User: What chemical problem does this site on the SnoaL-like domain-containing protein pose for a nanobody?

Target: MNTRDVVNRYYELANRGEWNAWTDLFAEDQVMQEQLAGRVEGRETLRSMMAGFPDMYAEFHNVPQHVVVDGEQAAVVSRITARTHGGDTITAEVANYFRIVDGRIRYMANFHDTAPFAVLSGA

Starting nanobody: EVQLVESGGGLVQPGRSLTLSCAASGFKFFLNLPGWYRQAPGKQRELVAAILLQLTKYADSVKGRFTISRDNAKNSIYLQMNSLRPEDTALYYCAAKNLKSGETYWGQGTQVTVSS

Modelled complex:
């Protein structure tokens, strides 16, 4: 898969809640700089973390708004809409940076405002 | 079986520091909302600090003095308590709230006494 295909598949699988297949898009030695989780090293660490994702959100969508691809890099602005199991709604704009190597995500960064997510802590 | 075990309580003089630890077994702190609560005699249990991923929350009375942290590899959370005051005297509880069910698991508590 080329860079654009990998990025499209990333959002497609996330919006279907298919987190094992989503994780398979990442290189075995991937690094993610995640806004809420911090630094995540390795695909299998990421897979373990995503097993808990359905406990965190009752509904989750992450819809791409703007996509820029240049060689093995991509930048995406997307919109998250989510609902907690307690019924609270979360909306946030997200900037993602991707580096794709050999058809897999080798590095990813995720940036967004954290204030909308404070409801997860009961704030 | 789910267990939360606090340690690190004790008797200290005002102005000193203490570190509380809480180790979890039977579940992962990462997948829950962990925190520290305290209850002084005759008072209601109150939130002291909570941590979700990199998001932290503190009671106003402890801001700038207490720091919550987590170590996912040890499945543990910590409370660094600096500049302790007599009014910090309480039974301190480790807790974790399941984000899906809303259930809260509690430790047994560890006593902190700040006295001259």
């Amino acid at each position: 898969m080329n860079t654009r295909d990998v990025v499209n598949r990333y959002y497609e699988l996330a919006n279907r809640g298919e987190w094992n297949a989503w994780t398979d898009l990442f290189a075995e030695d991937q690094v993610m700089q995640e806004q809420l989780a911090g630094r995540v090293e390795g695909r299998e660490t990421l897979r373990s973390m995503m097993a808990g994702f359905p406990d965190m959100y009752a509904e989750f969508h992450n819809v791409p708004q703007h996509v820029v691809v240049d060689g093995e890099q991509a930048a995406v602005v997307s919109r998250i809409t989510a609902r907690t199991h307690g019924g609270d709604t979360i909306t946030a704009e997200v900037a993602n940076y991707f580096r794709i190597v050999d058809g897999r995500i080798r590095y990813m960064a995720n940036f967004h405002d954290t204030a909308p997510f404070a409801v997860l802590s009961g704030a | 079986e789910v267990q939360l075990v606090e340690s690190g309580g004790g008797l200290v003089q005002p102005g000193r520091s203490l570190t509380l630890s809480c180790a979890a077994s039977g579940f992962k702190f990462f997948l829950n909302l962990p925190g520290w609560y305290r209850q002084a005699p005759g008072k209601q249990r109150e939130l002291v600090a909570a941590i979700l991923l990199q998001l932290t929350k503190y009671a106003d009375s402890v801001k700038g003095r207490f720091t919550i942290s987590r170590d996912n590899a040890k499945n543990s959370i910590y409370l660094q308590m600096n500049s302790l005051r007599p009014e910090d005297t309480a039974l301190y509880y480790c807790a974790a709230k399941n984000l899906k069910s809303g259930e809260t698991y509690w430790g047994q508590g560890t006593q902190v006494t700040v006295s001259s």

Model: The binder has to cover nonpolar side chains while accommodating the polar groups among them. The target presents a loop around L36 and A37, a helical stretch carrying M49, G52, M56 and the acidic D55, and a helix with F117, L120 and S121 that ends in G122 and A123.

In the starting binder, CDR1 residues F30, L31 and L33 touch target M49, G52 and S121, respectively. CDR2 spans the target's L36 loop and C-terminal region, and CDR3 reaches its D55, M56 and H85. Numbering is sequential along each chain, with no antibody scheme. All structures and outcomes here come from computation, not experiment.

User: Imagine a design that differs from the start only by K57->N. How would its affinity compare?

Model: Its predicted affinity is higher, making it the running best. In CDR2, K57 rests against target A123, whereas N57 rests against S121. A short, neutral amide may fit beside the target's tail better than a long, flexible lysine.

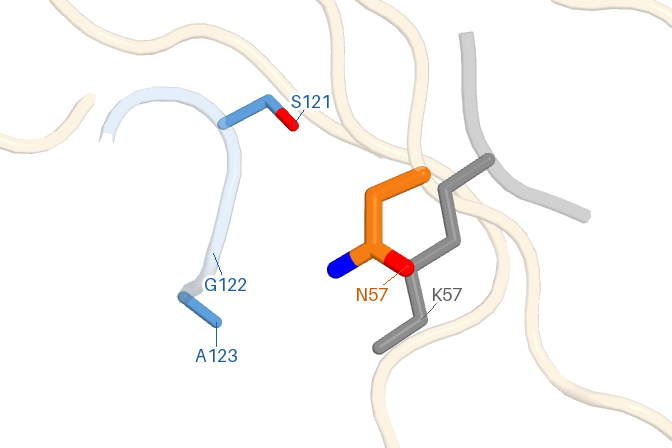
K57->N beside target S121, G122 and A123, with the old side chain gray, the new one orange and target residues blue. In every panel, a dashed line is a polar contact in that particular model; the discussion ignores those that don't recur across predictions.

User: Does the L33->H design lose affinity?

Model: Yes, the predicted loss is large. Binder L33 lies against target S121, and with histidine the complex has no reliable modelled arrangement. A polar ring may fit poorly in the leucine's space, so L33 stays.

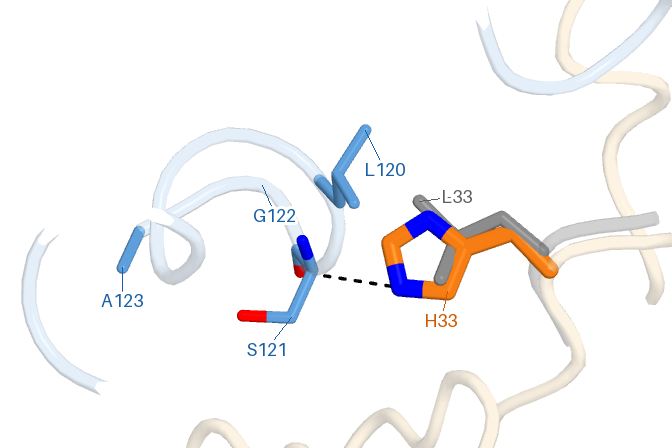
L33->H with target L120, S121, G122 and A123.

User: Which direction does affinity move with F29->L and Q54->G?

Model: Downward in the prediction, so neither is kept. Binder position 29 makes no lasting target contact with either residue. Glycine at 54 preserves the backbone hydrogen bond to target L36 but loses glutamine's packing against L36 and A37, while binder F30 gains contact with target S48. Lost packing or a looser CDR2 could be responsible, although an effect of F29->L cannot be excluded.

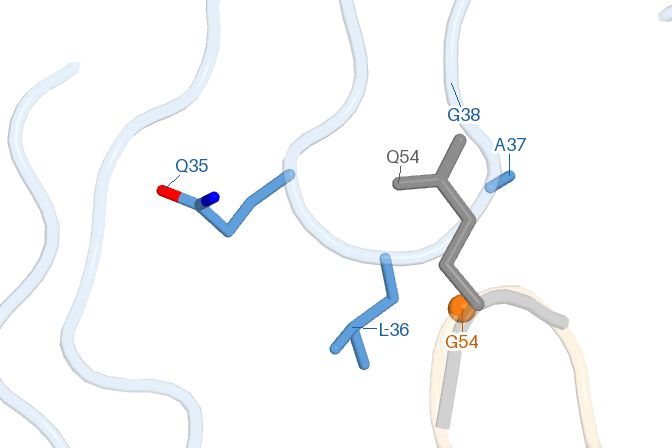
Q54->G with target Q35, L36, A37 and G38.

User: Would I regret ordering L33->I, Q54->F and N57->H together?

Model: Probably, since predicted binding is much worse. In the running best, L33 and N57 touch target S121, and Q54 holds the target's L36 loop. The new design cannot be placed with confidence, leaving no contacts to show which mutation matters.

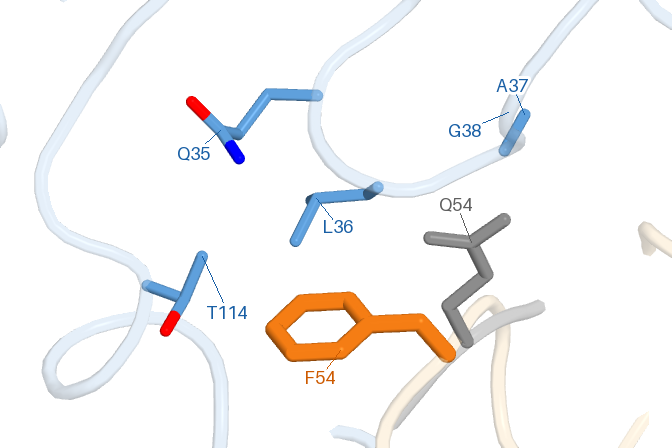
Q54->F with target Q35 through G38 and T114.

User: Could F30->I, L52->A and Q54->R weaken the interaction?

Model: Yes, they are expected to weaken it greatly. Binder position 30 loses its faint contact with target S48 and M49. Binder A52 still reaches target L120 and adds S121, while R54 keeps glutamine's contacts and adds target G38. These contacts do not explain so large a drop. Alanine may leave space that leucine fills, but that mutation is not isolated.

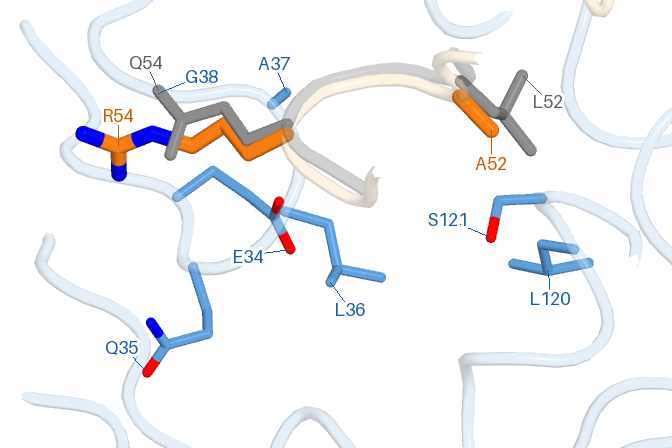
Q54->R and L52->A with target E34 through G38, L120 and S121.

User: My colleague thinks L52->H with L53->V binds more poorly than the running best. Is that true?

Model: The prediction agrees, by a wide margin. Binder L52 contacts target L120, and L53 contacts target L36 and A37. With both replaced, no dependable binding geometry emerges. Adding polarity at one position and shortening the other plausibly disrupts a nonpolar patch.

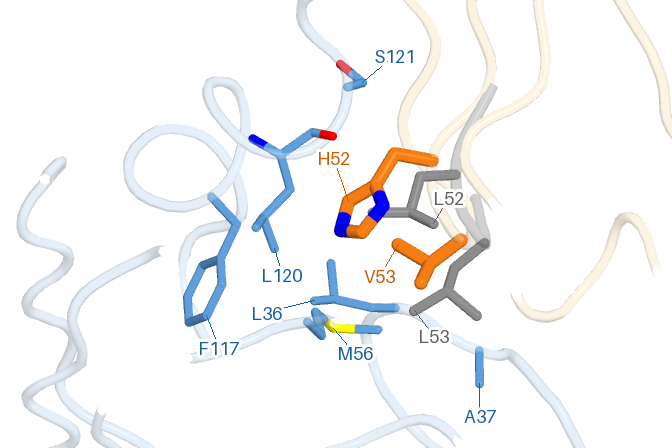
L52->H and L53->V laid onto the earlier design's pose, with target L36, A37, M56 and L120.

User: Suppose the only mutation is Q54->F. How does affinity compare?

Model: It is predicted to be far lower. Binder F54 retains the backbone hydrogen bond to target L36 and the packing against L36 and A37, and also reaches G38. The contacts offer no clear cause, though a rigid aromatic ring may suit the loop's polar backbone poorly. Touching more residues need not mean a better fit.

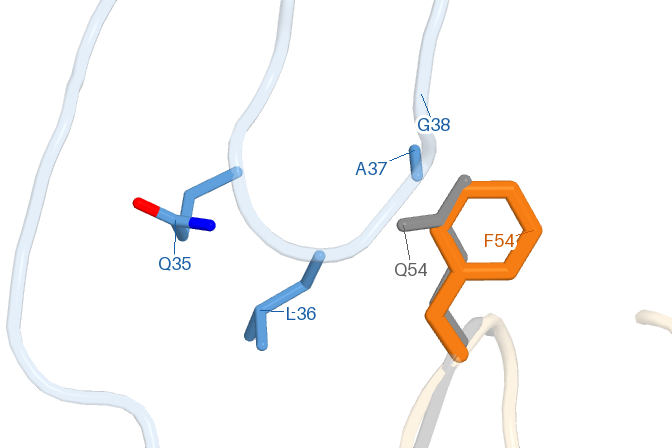
Q54->F with target Q35, L36, A37 and G38.

User: Does L53->G cost affinity?

Model: Yes, a great deal, according to the model. Glycine removes the side chain that sits against target L36 and A37, and the binder's placement becomes uncertain. This single mutation suggests that L53 is an anchor, through hydrophobic packing, support of the CDR2 shape, or both.

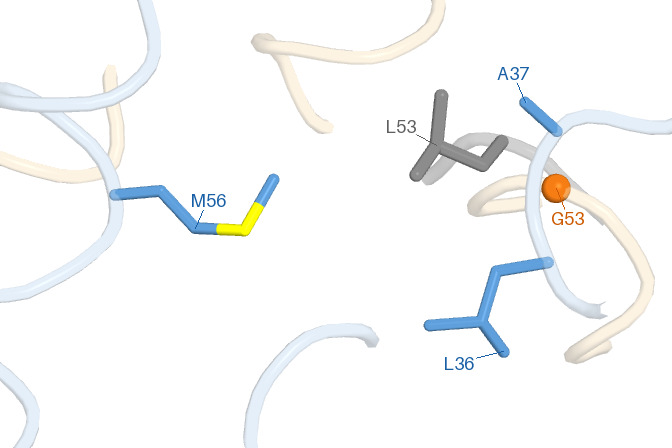
L53->G with target L36, A37 and M56.

User: Which way does affinity go with L31->Q and N57->Q?

Model: Sharply downward, as computed. Binder L31 touches target G52 and N57 touches target S121, but the double mutant has no trustworthy docked position. One mutation makes a nonpolar contact polar and the other lengthens an amide side chain, and either could hurt. The running best still carries only K57->N.

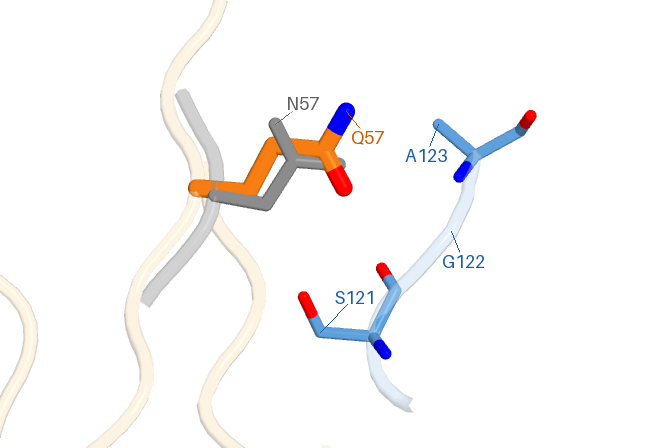
N57->Q with target S121, G122 and A123.

User: Is L31->F with Q54->R an order I'd regret?

Model: No, predicted binding improves, and both mutations enter the running best. Where binder L31 touches only target G52, F31 spans M49, G52 and M56. Glycine leaves room on a helix surface, and flexible methionines can mould around an aromatic ring.

Binder R54 keeps the backbone hydrogen bond and packing with target L36, trades A37 for G38, and adds a hydrogen bond to the backbone of target Q35. Either mutation could help, and neither is isolated.

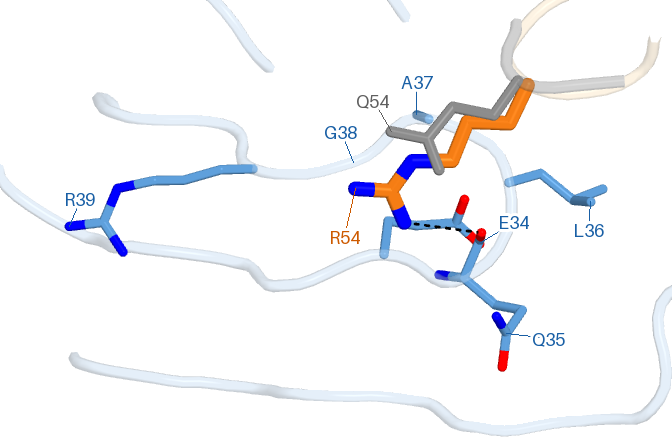
Q54->R with target E34 through R39.

User: Could F31->D and L55->I weaken the interaction?

Model: Yes, the modelled weakening is large. Binder D31 gives up the ring's contacts with target M49, G52 and M56 and sits against target D55, bringing negative charges together. Binder I55 keeps target L36 and F117 but exchanges L120 for S121. Repulsion and lost packing at 31 are a likely explanation, though isoleucine may contribute.

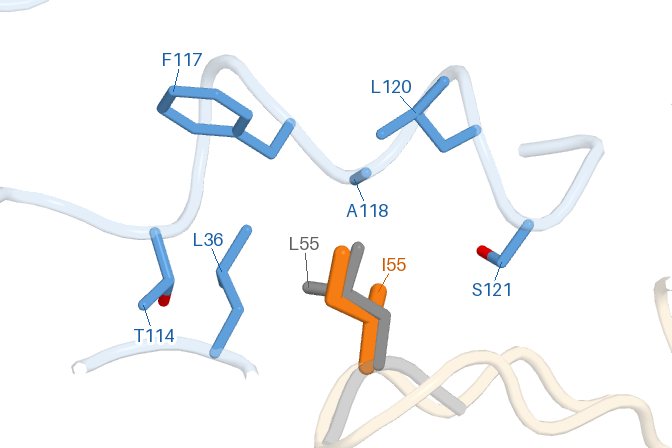
L55->I with target L36, F117, L120 and S121.

User: My colleague expects F30->V with L55->S to bind more poorly than the running best. Do you agree?

Model: Yes, far more poorly in the prediction. Binder F30 touches target M49, and binder L55 bridges target L36, F117 and L120. The new design finds no convincing fit. Serine is probably too small and polar for that hydrophobic cluster, but its effect cannot be separated from valine's.

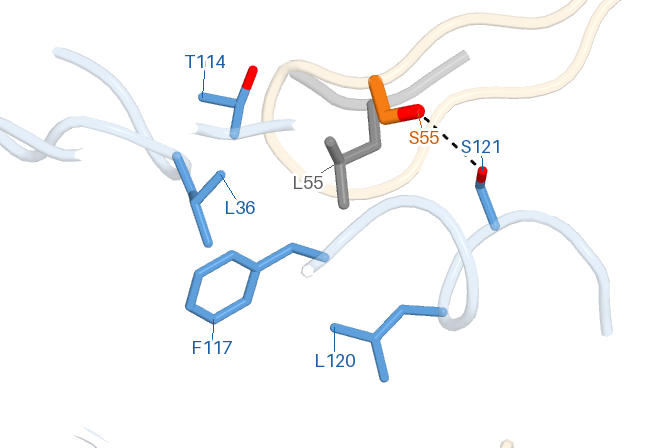
L55->S with target L36, F117, L120 and S121.

User: Picture the running best with just N57->Y. How would its affinity compare?

Model: It is expected to be lower. In the current running best, N57 hydrogen-bonds to the backbone of target S121 and G122. Tyrosine lies against S121, G122 and A123 without those bonds, and binder L52 loses contact with target M56. The tail seems to favor a well-placed amide over a broad ring, so N57 stays.

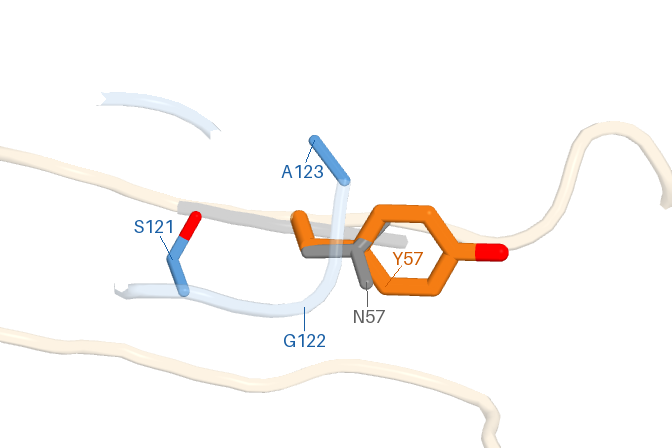
N57->Y with target S121, G122 and A123.

User: Does a design with L52->Y and N57->D lose affinity?

Model: Yes, the computed loss is severe. Binder L52 contacts target M56 and L120 while N57 bonds to the tail, and replacing both leaves the binding mode unresolved. Tyrosine may be too bulky, and aspartate lacks asparagine's side-chain hydrogen-bond donor, but both explanations are inferences.

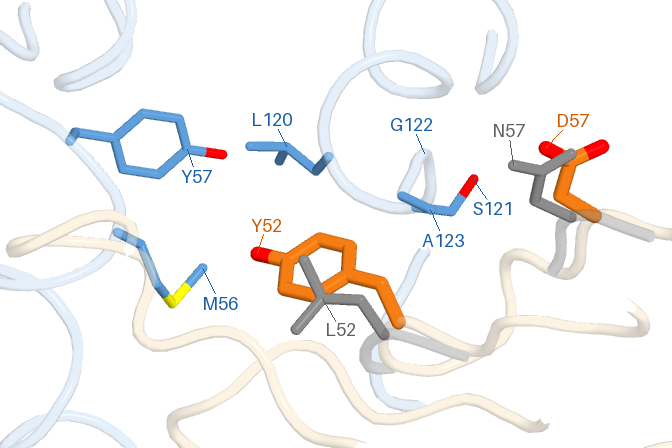
L52->Y and N57->D with target M56, Y57 and L120 through A123.

User: Where does affinity move with F30->I, P34->V and L99->M?

Model: Upward in the prediction, so all three join the running best. Binder I30 touches target M49 as phenylalanine does, and position 34 has no persistent target contact before or after. In CDR3, M99 grazes target D55, H85 and L120, losing leucine's light touch on M56.

Elsewhere, binder F31 gains target F53, while R54 loses its bond to target Q35. A subtle repositioning of CDR1 is possible, but the contacts do not single out a cause.

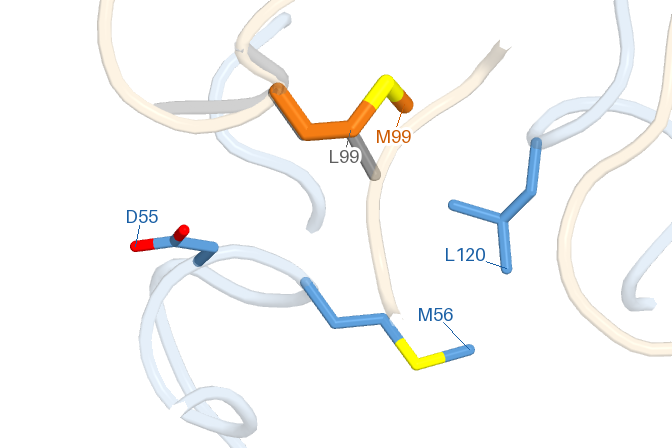
L99->M with target D55, M56 and L120.

User: Is it true, as my colleague thinks, that N57->K binds more poorly than the running best?

Model: Yes, predicted binding is weaker, so N57 is retained. Lysine keeps a hydrogen bond to the backbone of target G122 but loses the one to S121, along with the packing against S121 and A123. This matches the earlier preference for asparagine over lysine, now in a different background.

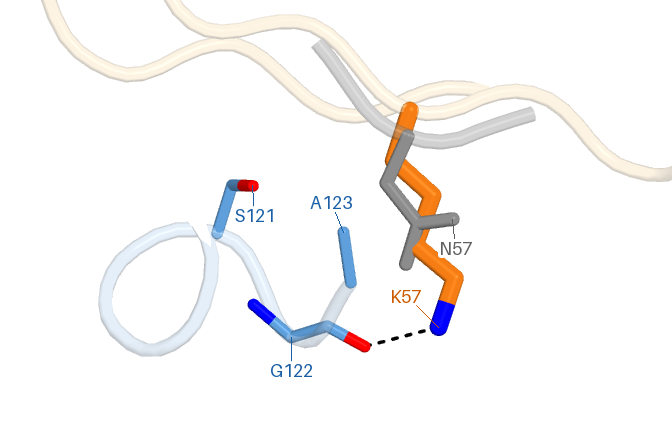
N57->K with target S121, G122 and A123.

User: Which design is best overall?

Model: It is the one carrying F30->I, L31->F, P34->V, Q54->R, K57->N and L99->M. It is predicted to bind far better than the start, and its interface is modelled with confidence.

Final nanobody: EVQLVESGGGLVQPGRSLTLSCAASGFKFIFNLVGWYRQAPGKQRELVAAILLRLTNYADSVKGRFTISRDNAKNSIYLQMNSLRPEDTALYYCAAKNMKSGETYWGQGTQVTVSS

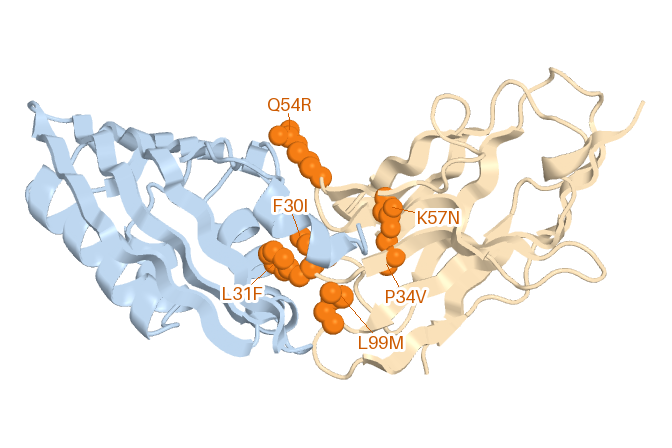
The whole final complex, with the target pale blue, the binder pale orange and side chains that differ from the start as orange spheres.

User: What does this target want from a binder?

Model: The predictions favor a hydrophobic centre with specific hydrogen bonds beside it. In CDR2, that means leucines at 52, 53 and 55, which together cover target L36, A37, M56, F117 and L120. In CDR1, they favor leucine at 33 against target S121, an aromatic ring at 31 over target M49, G52, F53 and M56, and a nonpolar residue at 30 beside M49. Single mutations support L33 and L53, while the other preferences rest on combined changes.

Binder position 57 does best with asparagine, which bonds to the backbone of target S121 and G122. Position 54 pairs its backbone with target L36 and accommodates a long polar side chain, glutamine or arginine. Binder K100 contacts target D55 and H85, but no mutation tests it.

The predictions argue against histidine at 33, glycine at 53, phenylalanine at 54, and tyrosine or lysine at 57. With less certainty about individual causes, they also discourage small or polar replacements for the CDR2 leucines and a negative charge at 31, next to target D55.